User: The target is a Cns1/TTC4 wheel domain-containing protein from Bruchini, possibly just one domain of it, and the binder is a 70-residue minibinder. Where do they meet?

Target sequence: MKQYNKAIHYCDTILENEKDNKTLLEFRKKCASLAKDIEQSERKKQFFAKKKQMEEDNLVKEILKRGYKLEGDDLSLEKLEPCFPQLIHNRVNLDEYNHLIWPVVFIYPEYKIMDYIQEFHENTIFWDQILQVFETYPEWDEKHQYKAENLNVYFETAKKKLVQTDVNSTLKQILNLPGYVIRGGTPSFMILVRDSPAEKRLLKEYES

Starting binder: MRFLDFDFDAPYIRLDPEQFLELFKEYVKERAEEAKDPEAFYRRALRRFFKQYRRWFGYFGKPPRFEDLL

In silico complex, binder last:
Amino acid sequence: MKQYNKAIHYCDTILENEKDNKTLLEFRKKCASLAKDIEQSERKKQFFAKKKQMEEDNLVKEILKRGYKLEGDDLSLEKLEPCFPQLIHNRVNLDEYNHLIWPVVFIYPEYKIMDYIQEFHENTIFWDQILQVFETYPEWDEKHQYKAENLNVYFETAKKKLVQTDVNSTLKQILNLPGYVIRGGTPSFMILVRDSPAEKRLLKEYES
Amino acid sequence: MRFLDFDFDAPYIRLDPEQFLELFKEYVKERAEEAKDPEAFYRRALRRFFKQYRRWFGYFGKPPRFEDLL
């Protein structure tokens, strides 16, 4: 910016005595056009930076209103970011009505696989989310047992205990349960086939 | 493992532990080229990775060592 403003000033100084200098007039026009483009780019950057900060402040405010337990001593947006940088833009966010939309992980211990749910709205009933994910059997589901009506859902408490999730609750209600801790800005749940050997093994491991 | 086949615009993304590791390796590779202090960057990234790996895959076995990632 200052480079072009200095050039314009230099041109104007000379043009006082050479008002018909076409080469200098054309150079001045180029410098003024470039200075204007830089100024517009800088104003755009400032506008979007302010808008981003306001959106981040509102997000933090809305999360705090829910009273969730979050891993760590303070609420910072860095701690809410997914550990996958390719998914960094899918951190918890707000819809147009200031409702929270969370990235959520479904962990399937039987097959050592997970589903990363990019947008789980806080007011969605957990059952409806399960129905969406298991509309068809996953490719890894060799026995065709992973259908919503056959599944139990668990979360791990801060003290490493398993609590069965009431799938008729909304995500918001589940995240407010005693013992729930949101870790890494990404609520997670373990999902197993009801009464399966894999479920029994998982429950037994957590009794230790 | 073909993590480039992931549809990051899909409603959900299906991963196993090896695919999770490959996504992490790509992240570190991209950011190491831009980092002002690569060692500080690697330490922060490693801490986040192992914390998240244990959280999601801890009962699938031990995570790989950091030295083996890079």

Model: The site includes a target loop carrying Cys83, Phe84, Pro85 and Gln86, and a strand running through Met114, Asp115 and Tyr116. The binder pairs its own strand with that one and brings two helices against the loop. All structures and outcomes here are computed predictions, not assay measurements. Residues named with numbers above 70 are the target's, and the rest are the binder's. Each step starts from the best design so far, called the template.

User: Is Asp16→Asn expected to increase the binder's affinity?

Model: No; essentially no change is expected, so the template stays. Either side chain at this strand position only grazes target Lys112 and Ile113, which may be why removing the negative charge matters little.

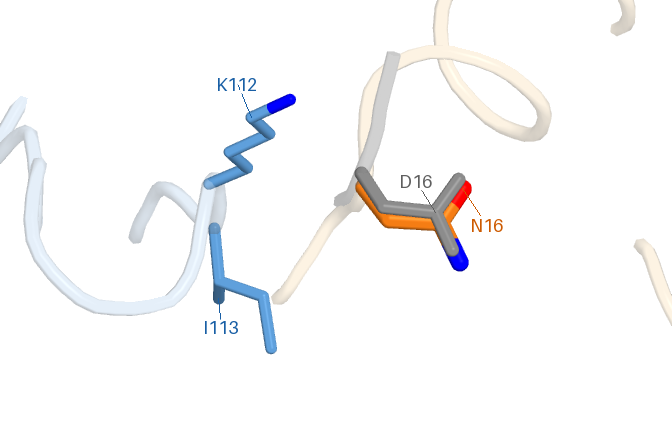
Asp16→Asn, with the old side chain in gray, the new one in orange, and target Lys112 and Ile113 in blue. These views use one predicted model apiece and draw its polar contacts as dashes; the discussion ignores those that don't recur across predictions.

User: Does the variant with Ala10→Leu and Phe20→Met retain less affinity than the template?

Model: Yes, it is predicted to retain less, and neither substitution is kept. Loop position 10 holds its backbone hydrogen bond to target Gln118 either way. In the first helix, Phe20 rests against target Cys83 and Phe84, whereas methionine meets Phe84 and Met114. A flexible chain may replace the flat ring poorly, but the two substitutions' effects cannot be separated.

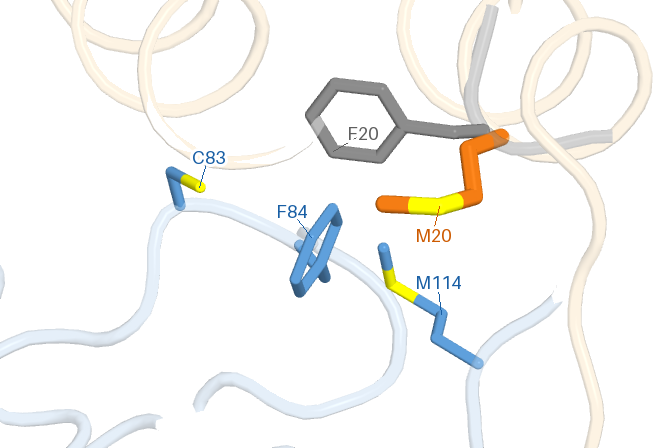
Phe20→Met, with target Cys83, Phe84 and Met114.

User: After Phe20→Asn, does binding go down?

Model: Yes, predicted binding goes down sharply, so Phe20 stays. The variant cannot be placed reliably on the target, leaving its contacts unknown. A small polar amide is presumably a poor substitute for a ring against the nonpolar Cys83 and Phe84.

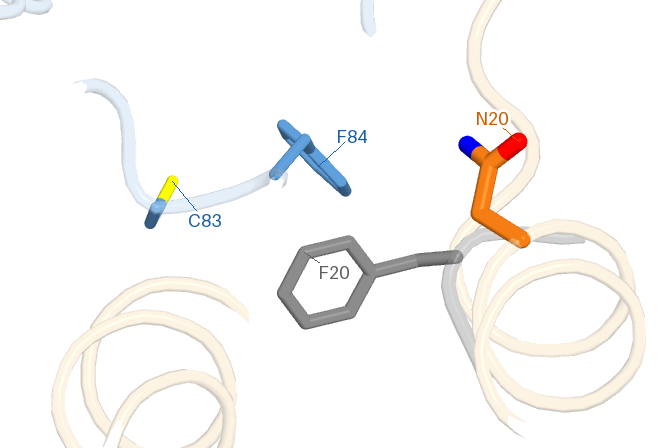
Phe20→Asn, with target Cys83 and Phe84.

User: Is binding better after Leu15→Tyr, or not?

Model: It is predicted to be much worse, and the template is unchanged. Leu15, on the binder's strand, nestles against target Phe84 and Met114. Tyrosine keeps the Met114 contact and backbone hydrogen bond but trades Phe84 for Tyr116, while binder Phe20 loses Cys83. The larger, polar-tipped ring probably fits this hydrophobic spot badly.

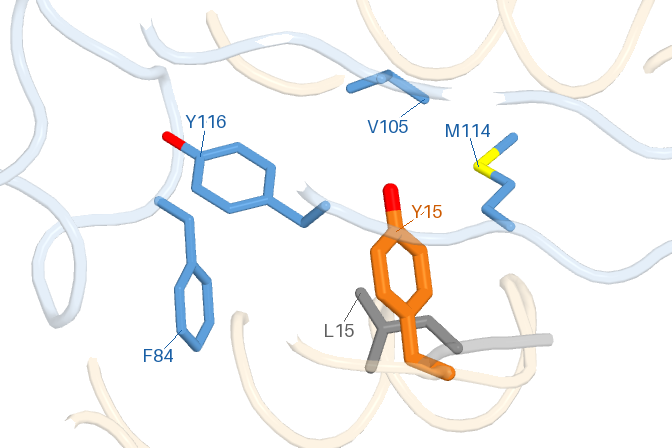
Leu15→Tyr, with target Phe84, Val105, Met114 and Tyr116.

User: If Pro17→Ala were made, would you call the result a stronger or weaker binder?

Model: Stronger, as modelled, and it becomes the template. Both residues, at the start of the first helix, only brush target Lys112. Elsewhere, binder Trp56 gains a hydrogen bond to Ser188 and Tyr59 a backbone hydrogen bond to Lys112, although Ile13 loses Leu87. Removing proline's rigid ring may let the binder settle differently.

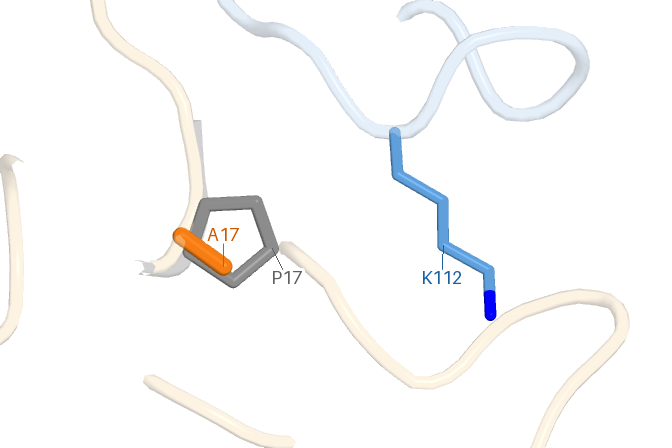
Pro17→Ala, with target Lys112.

User: Are Arg14→Val and Lys62→Glu together predicted to strengthen or weaken binding?

Model: They are predicted to weaken it, so the pair is dropped. From the strand, Arg14 forms salt bridges with target Asp115 and Glu139 and lies against Ile113 and Trp140. Short, neutral valine makes only glancing contacts. Loop position 62 skims Lys112 before and after. The lost salt bridges are a plausible cause, though this step isolates neither substitution.

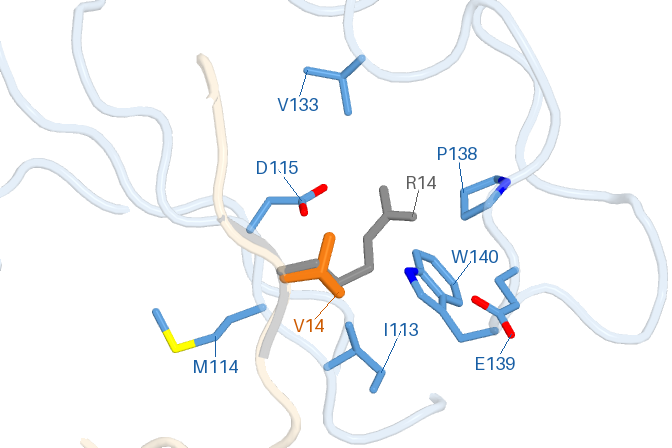
Arg14→Val, with target residues including Ile113, Asp115, Glu139 and Trp140.

User: Is Tyr59→Asp expected to increase affinity?

Model: No; a large decrease is expected, and Tyr59 stays. This loop tyrosine covers target Ile107, Pro109, Met190 and Leu202 and makes a backbone hydrogen bond to Lys112. Aspartate gives all that up for a faint contact with Glu205. A short, charged side chain seems ill suited to such a greasy patch.

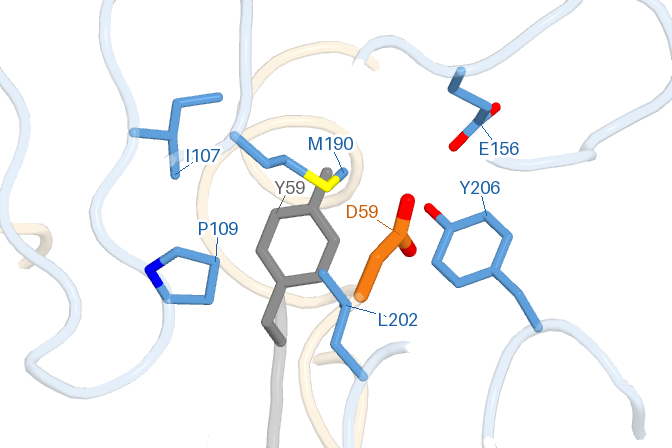
Tyr59→Asp, with target residues including Ile107, Pro109, Met190 and Leu202.

User: Does the variant with Leu23→Ile and Glu26→Tyr retain less affinity?

Model: No, it is predicted to retain about the same, and the template stands. Both positions lie in the first helix. Isoleucine preserves leucine's contact with target Phe84, but both positions lose their hydrogen bonds to Gln86. New contacts, including binder Phe20 with Met114 and Phe24 with Cys83, may compensate, or those bonds may contribute little.

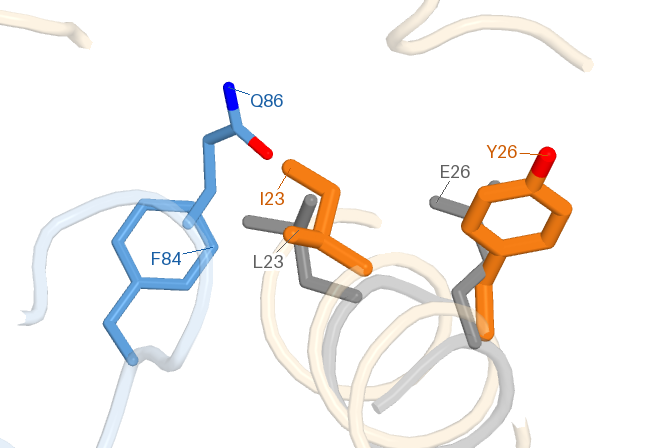
Leu23→Ile and Glu26→Tyr, with target Phe84 and Gln86.

User: After Arg31→Ile and Lys62→Glu, does binding go down?

Model: No, predicted binding goes up instead, and both join Ala17 in the template. Arg31, in the first helix, only grazes target Pro85, as Lys62 does Lys112, and neither replacement makes a lasting contact. Elsewhere, binder Phe8 and Ile13 reach Phe84, and Ala17 forms a backbone hydrogen bond with Lys112, while Arg14 loses its salt bridge to Glu139. Less positive charge near Lys112 might help, but neither substitution can be credited alone.

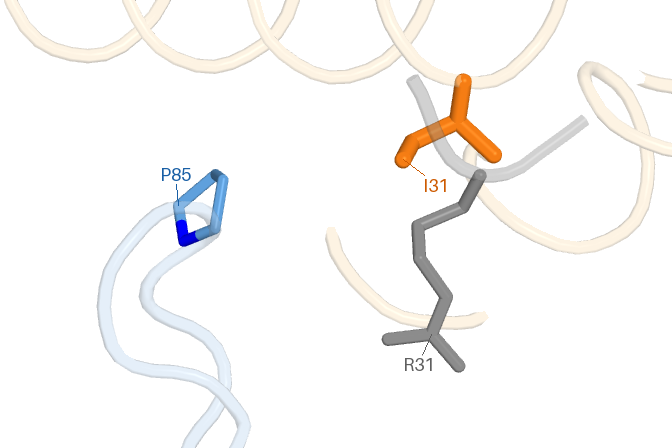
Arg31→Ile, with target Pro85.

User: Is binding better after Tyr27→Trp and Ala45→Arg, or not?

Model: It is computed to be far worse, so neither is carried forward. Tryptophan in the first helix meets target Pro85, as tyrosine does. In the second helix, Arg45 adds a salt bridge to Glu81 where alanine has no stable contact. However, binder Phe8 and Ile13 lose Phe84, and Phe20 loses Pro85, suggesting that the added bulk disturbs the fit around this loop.

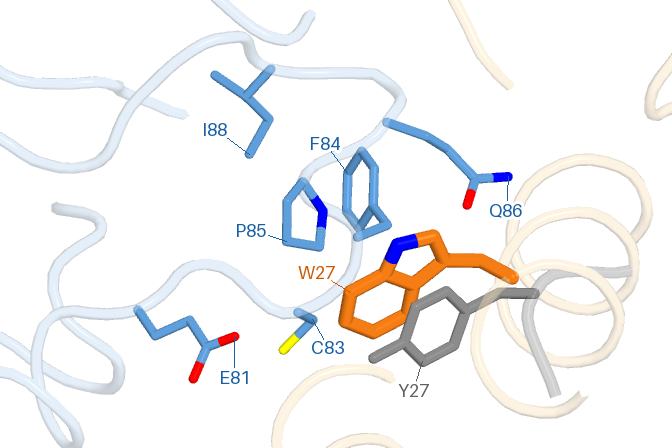
Tyr27→Trp, with target residues including Phe84, Pro85 and Gln86.

User: Would Gly61→Glu make a stronger or weaker binder?

Model: Much weaker, by prediction, so Gly61 remains. This loop glycine has no persistent target contact, and glutamate only brushes Lys112, so its own contacts do not explain the drop. Glycine may permit a backbone turn that glutamate resists. Farther away, Phe8 and Ile13 lose target Phe84, and Ala17 loses its bond to Lys112.

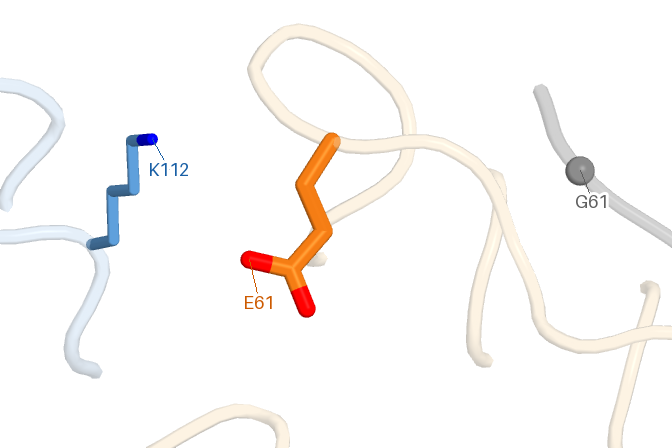
Gly61→Glu, with target Lys112 and the old binder laid onto the new pose.

User: Is Arg55→Val predicted to strengthen or weaken binding?

Model: It is predicted to weaken it greatly, and the template keeps Arg55. From the second helix, arginine forms a salt bridge with target Glu71 and lies against Arg183 despite their like charges. Valine loses both and merely skims Glu156, Met190 and Tyr206. Lost reach and charge probably matter, and valine is also less suited to helices.

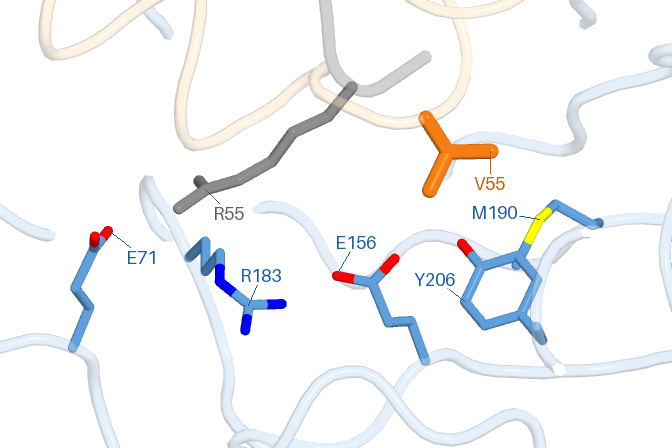
Arg55→Val, with target Glu71, Glu156, Arg183, Met190 and Tyr206.

User: Is Tyr12→Trp expected to increase affinity?

Model: No; a decrease is expected, so Tyr12 stays. Tryptophan keeps this strand position's contacts with target Asp115, Ile117 and Val133 and adds Gln132. Yet binder Ile13 loses Phe84, and the bond between Ala17 and Lys112 disappears. Accommodating the larger ring may shift the strand.

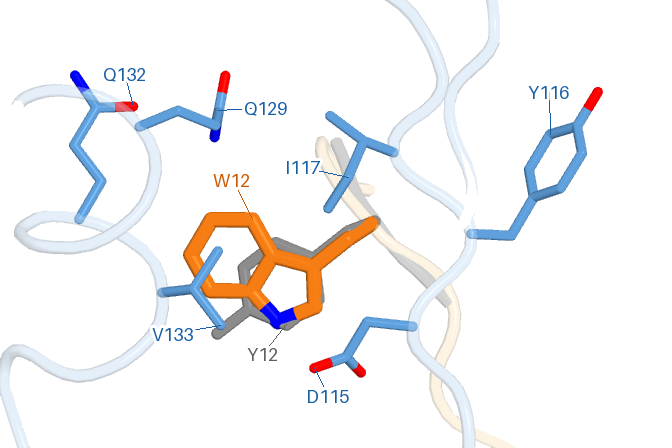
Tyr12→Trp, with target residues including Asp115, Ile117, Gln132 and Val133.

User: Does Ala45→Arg alone leave less affinity than the template has?

Model: Yes, modelled affinity is lower, and Ala45 stays. Arginine again reaches target Glu81, which alanine does not, but Phe8 and Ile13 lose Phe84 and Ala17 loses its bond to Lys112. The new salt bridge apparently does not repay those losses.

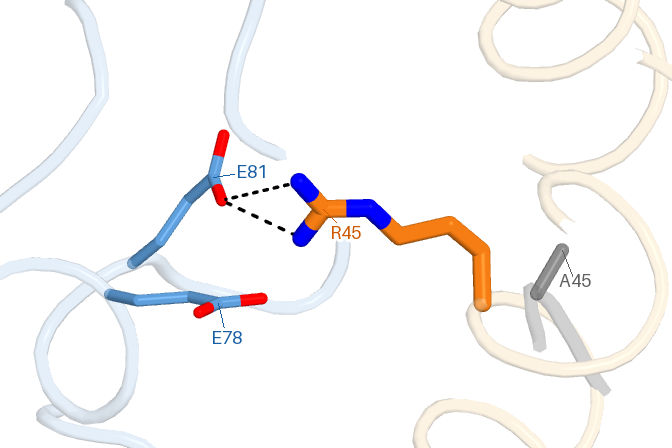
Ala45→Arg, with target Glu78 and Glu81.

User: And after Tyr27→Trp alone, does binding go down?

Model: Yes, predicted binding falls steeply, so Tyr27 stays. Tyrosine rests on target Pro85, while tryptophan also touches Phe84 and hydrogen bonds to Gln86. Binder Phe8 and Ile13 lose Phe84, perhaps because the larger ring shifts that loop. Each half of the earlier pair is therefore unfavorable alone, tryptophan more so.

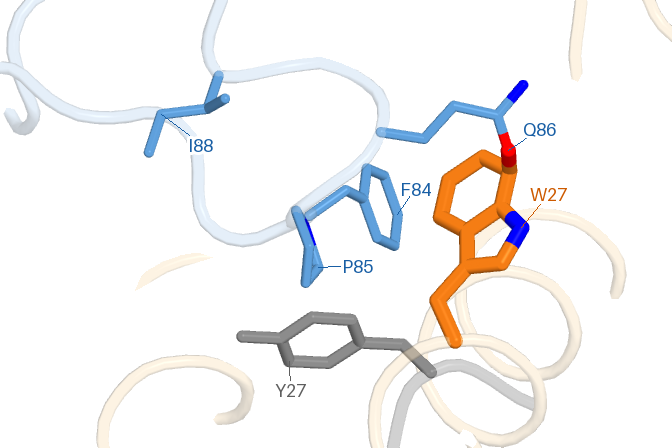
Tyr27→Trp, with target Phe84, Pro85, Gln86 and Ile88.

User: Is binding better after Phe60→Trp, or not?

Model: Not better; it is predicted to be about the same, and the template stands. Although Phe60 touches the target in earlier designs, neither ring at this loop position now does so consistently, which probably leaves room for the extra bulk.

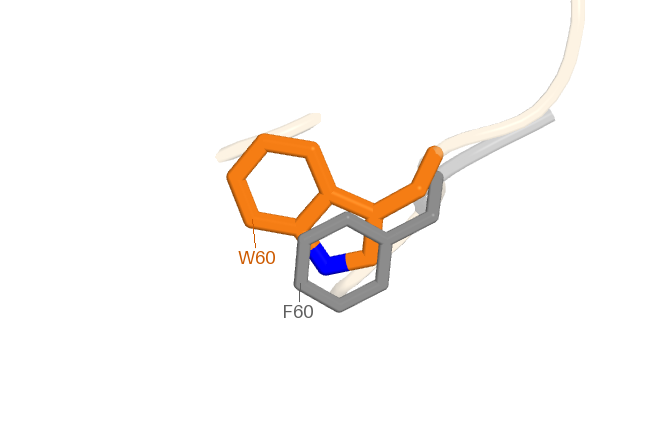
Phe60→Trp, with no target residue close enough to be drawn.

User: Which design comes out best overall?

Model: The one carrying Pro17→Ala, Arg31→Ile and Lys62→Glu. It is predicted to bind far better than the starting design, with a confidently modelled interface.

Final binder: MRFLDFDFDAPYIRLDAEQFLELFKEYVKEIAEEAKDPEAFYRRALRRFFKQYRRWFGYFGEPPRFEDLL

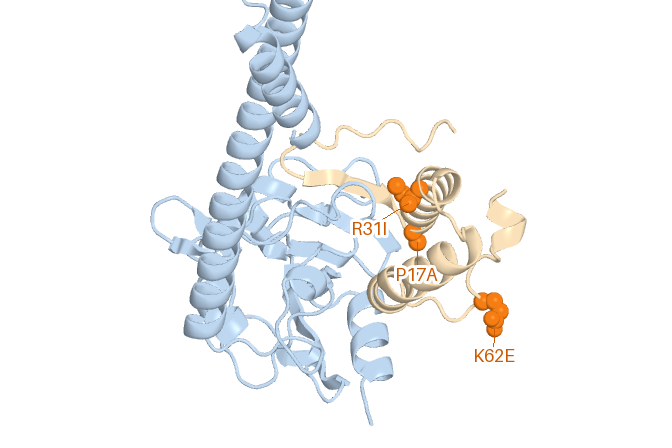
The final complex, with the target in pale blue, the binder in pale orange, and the side chains that differ from the start as orange spheres.

User: What does this target want from a binder?

Model: The predictions favor backbone pairing from binder Pro11 to Ala17 along target Lys112 to Gln118, with hydrophobic side chains gathered around target Phe84, Pro85 and Met114. There they prefer leucine to tyrosine at binder position 15, phenylalanine to a small polar residue at 20, and tyrosine to tryptophan at 27. Binder Phe8, Ile13, Phe49, Trp56 and Phe57 also line the interface, though no step tests them.

They also favor long, positive side chains at 14 and 55, facing target Asp115 and Glu71, with firmer evidence at 55. Tyrosine is preferred at 12 and 59, alanine at 17 and 45, and glycine at 61, along with Ile31 and Glu62 as a pair. Positions 16, 23, 26 and 60 tolerate the substitutions tried.

The predictions argue against replacing interface rings with small polar groups, and against enlarging positions 12, 15 or 27. Even a new salt bridge or hydrogen bond can accompany weaker predicted binding when the existing contacts around target Phe84 are lost.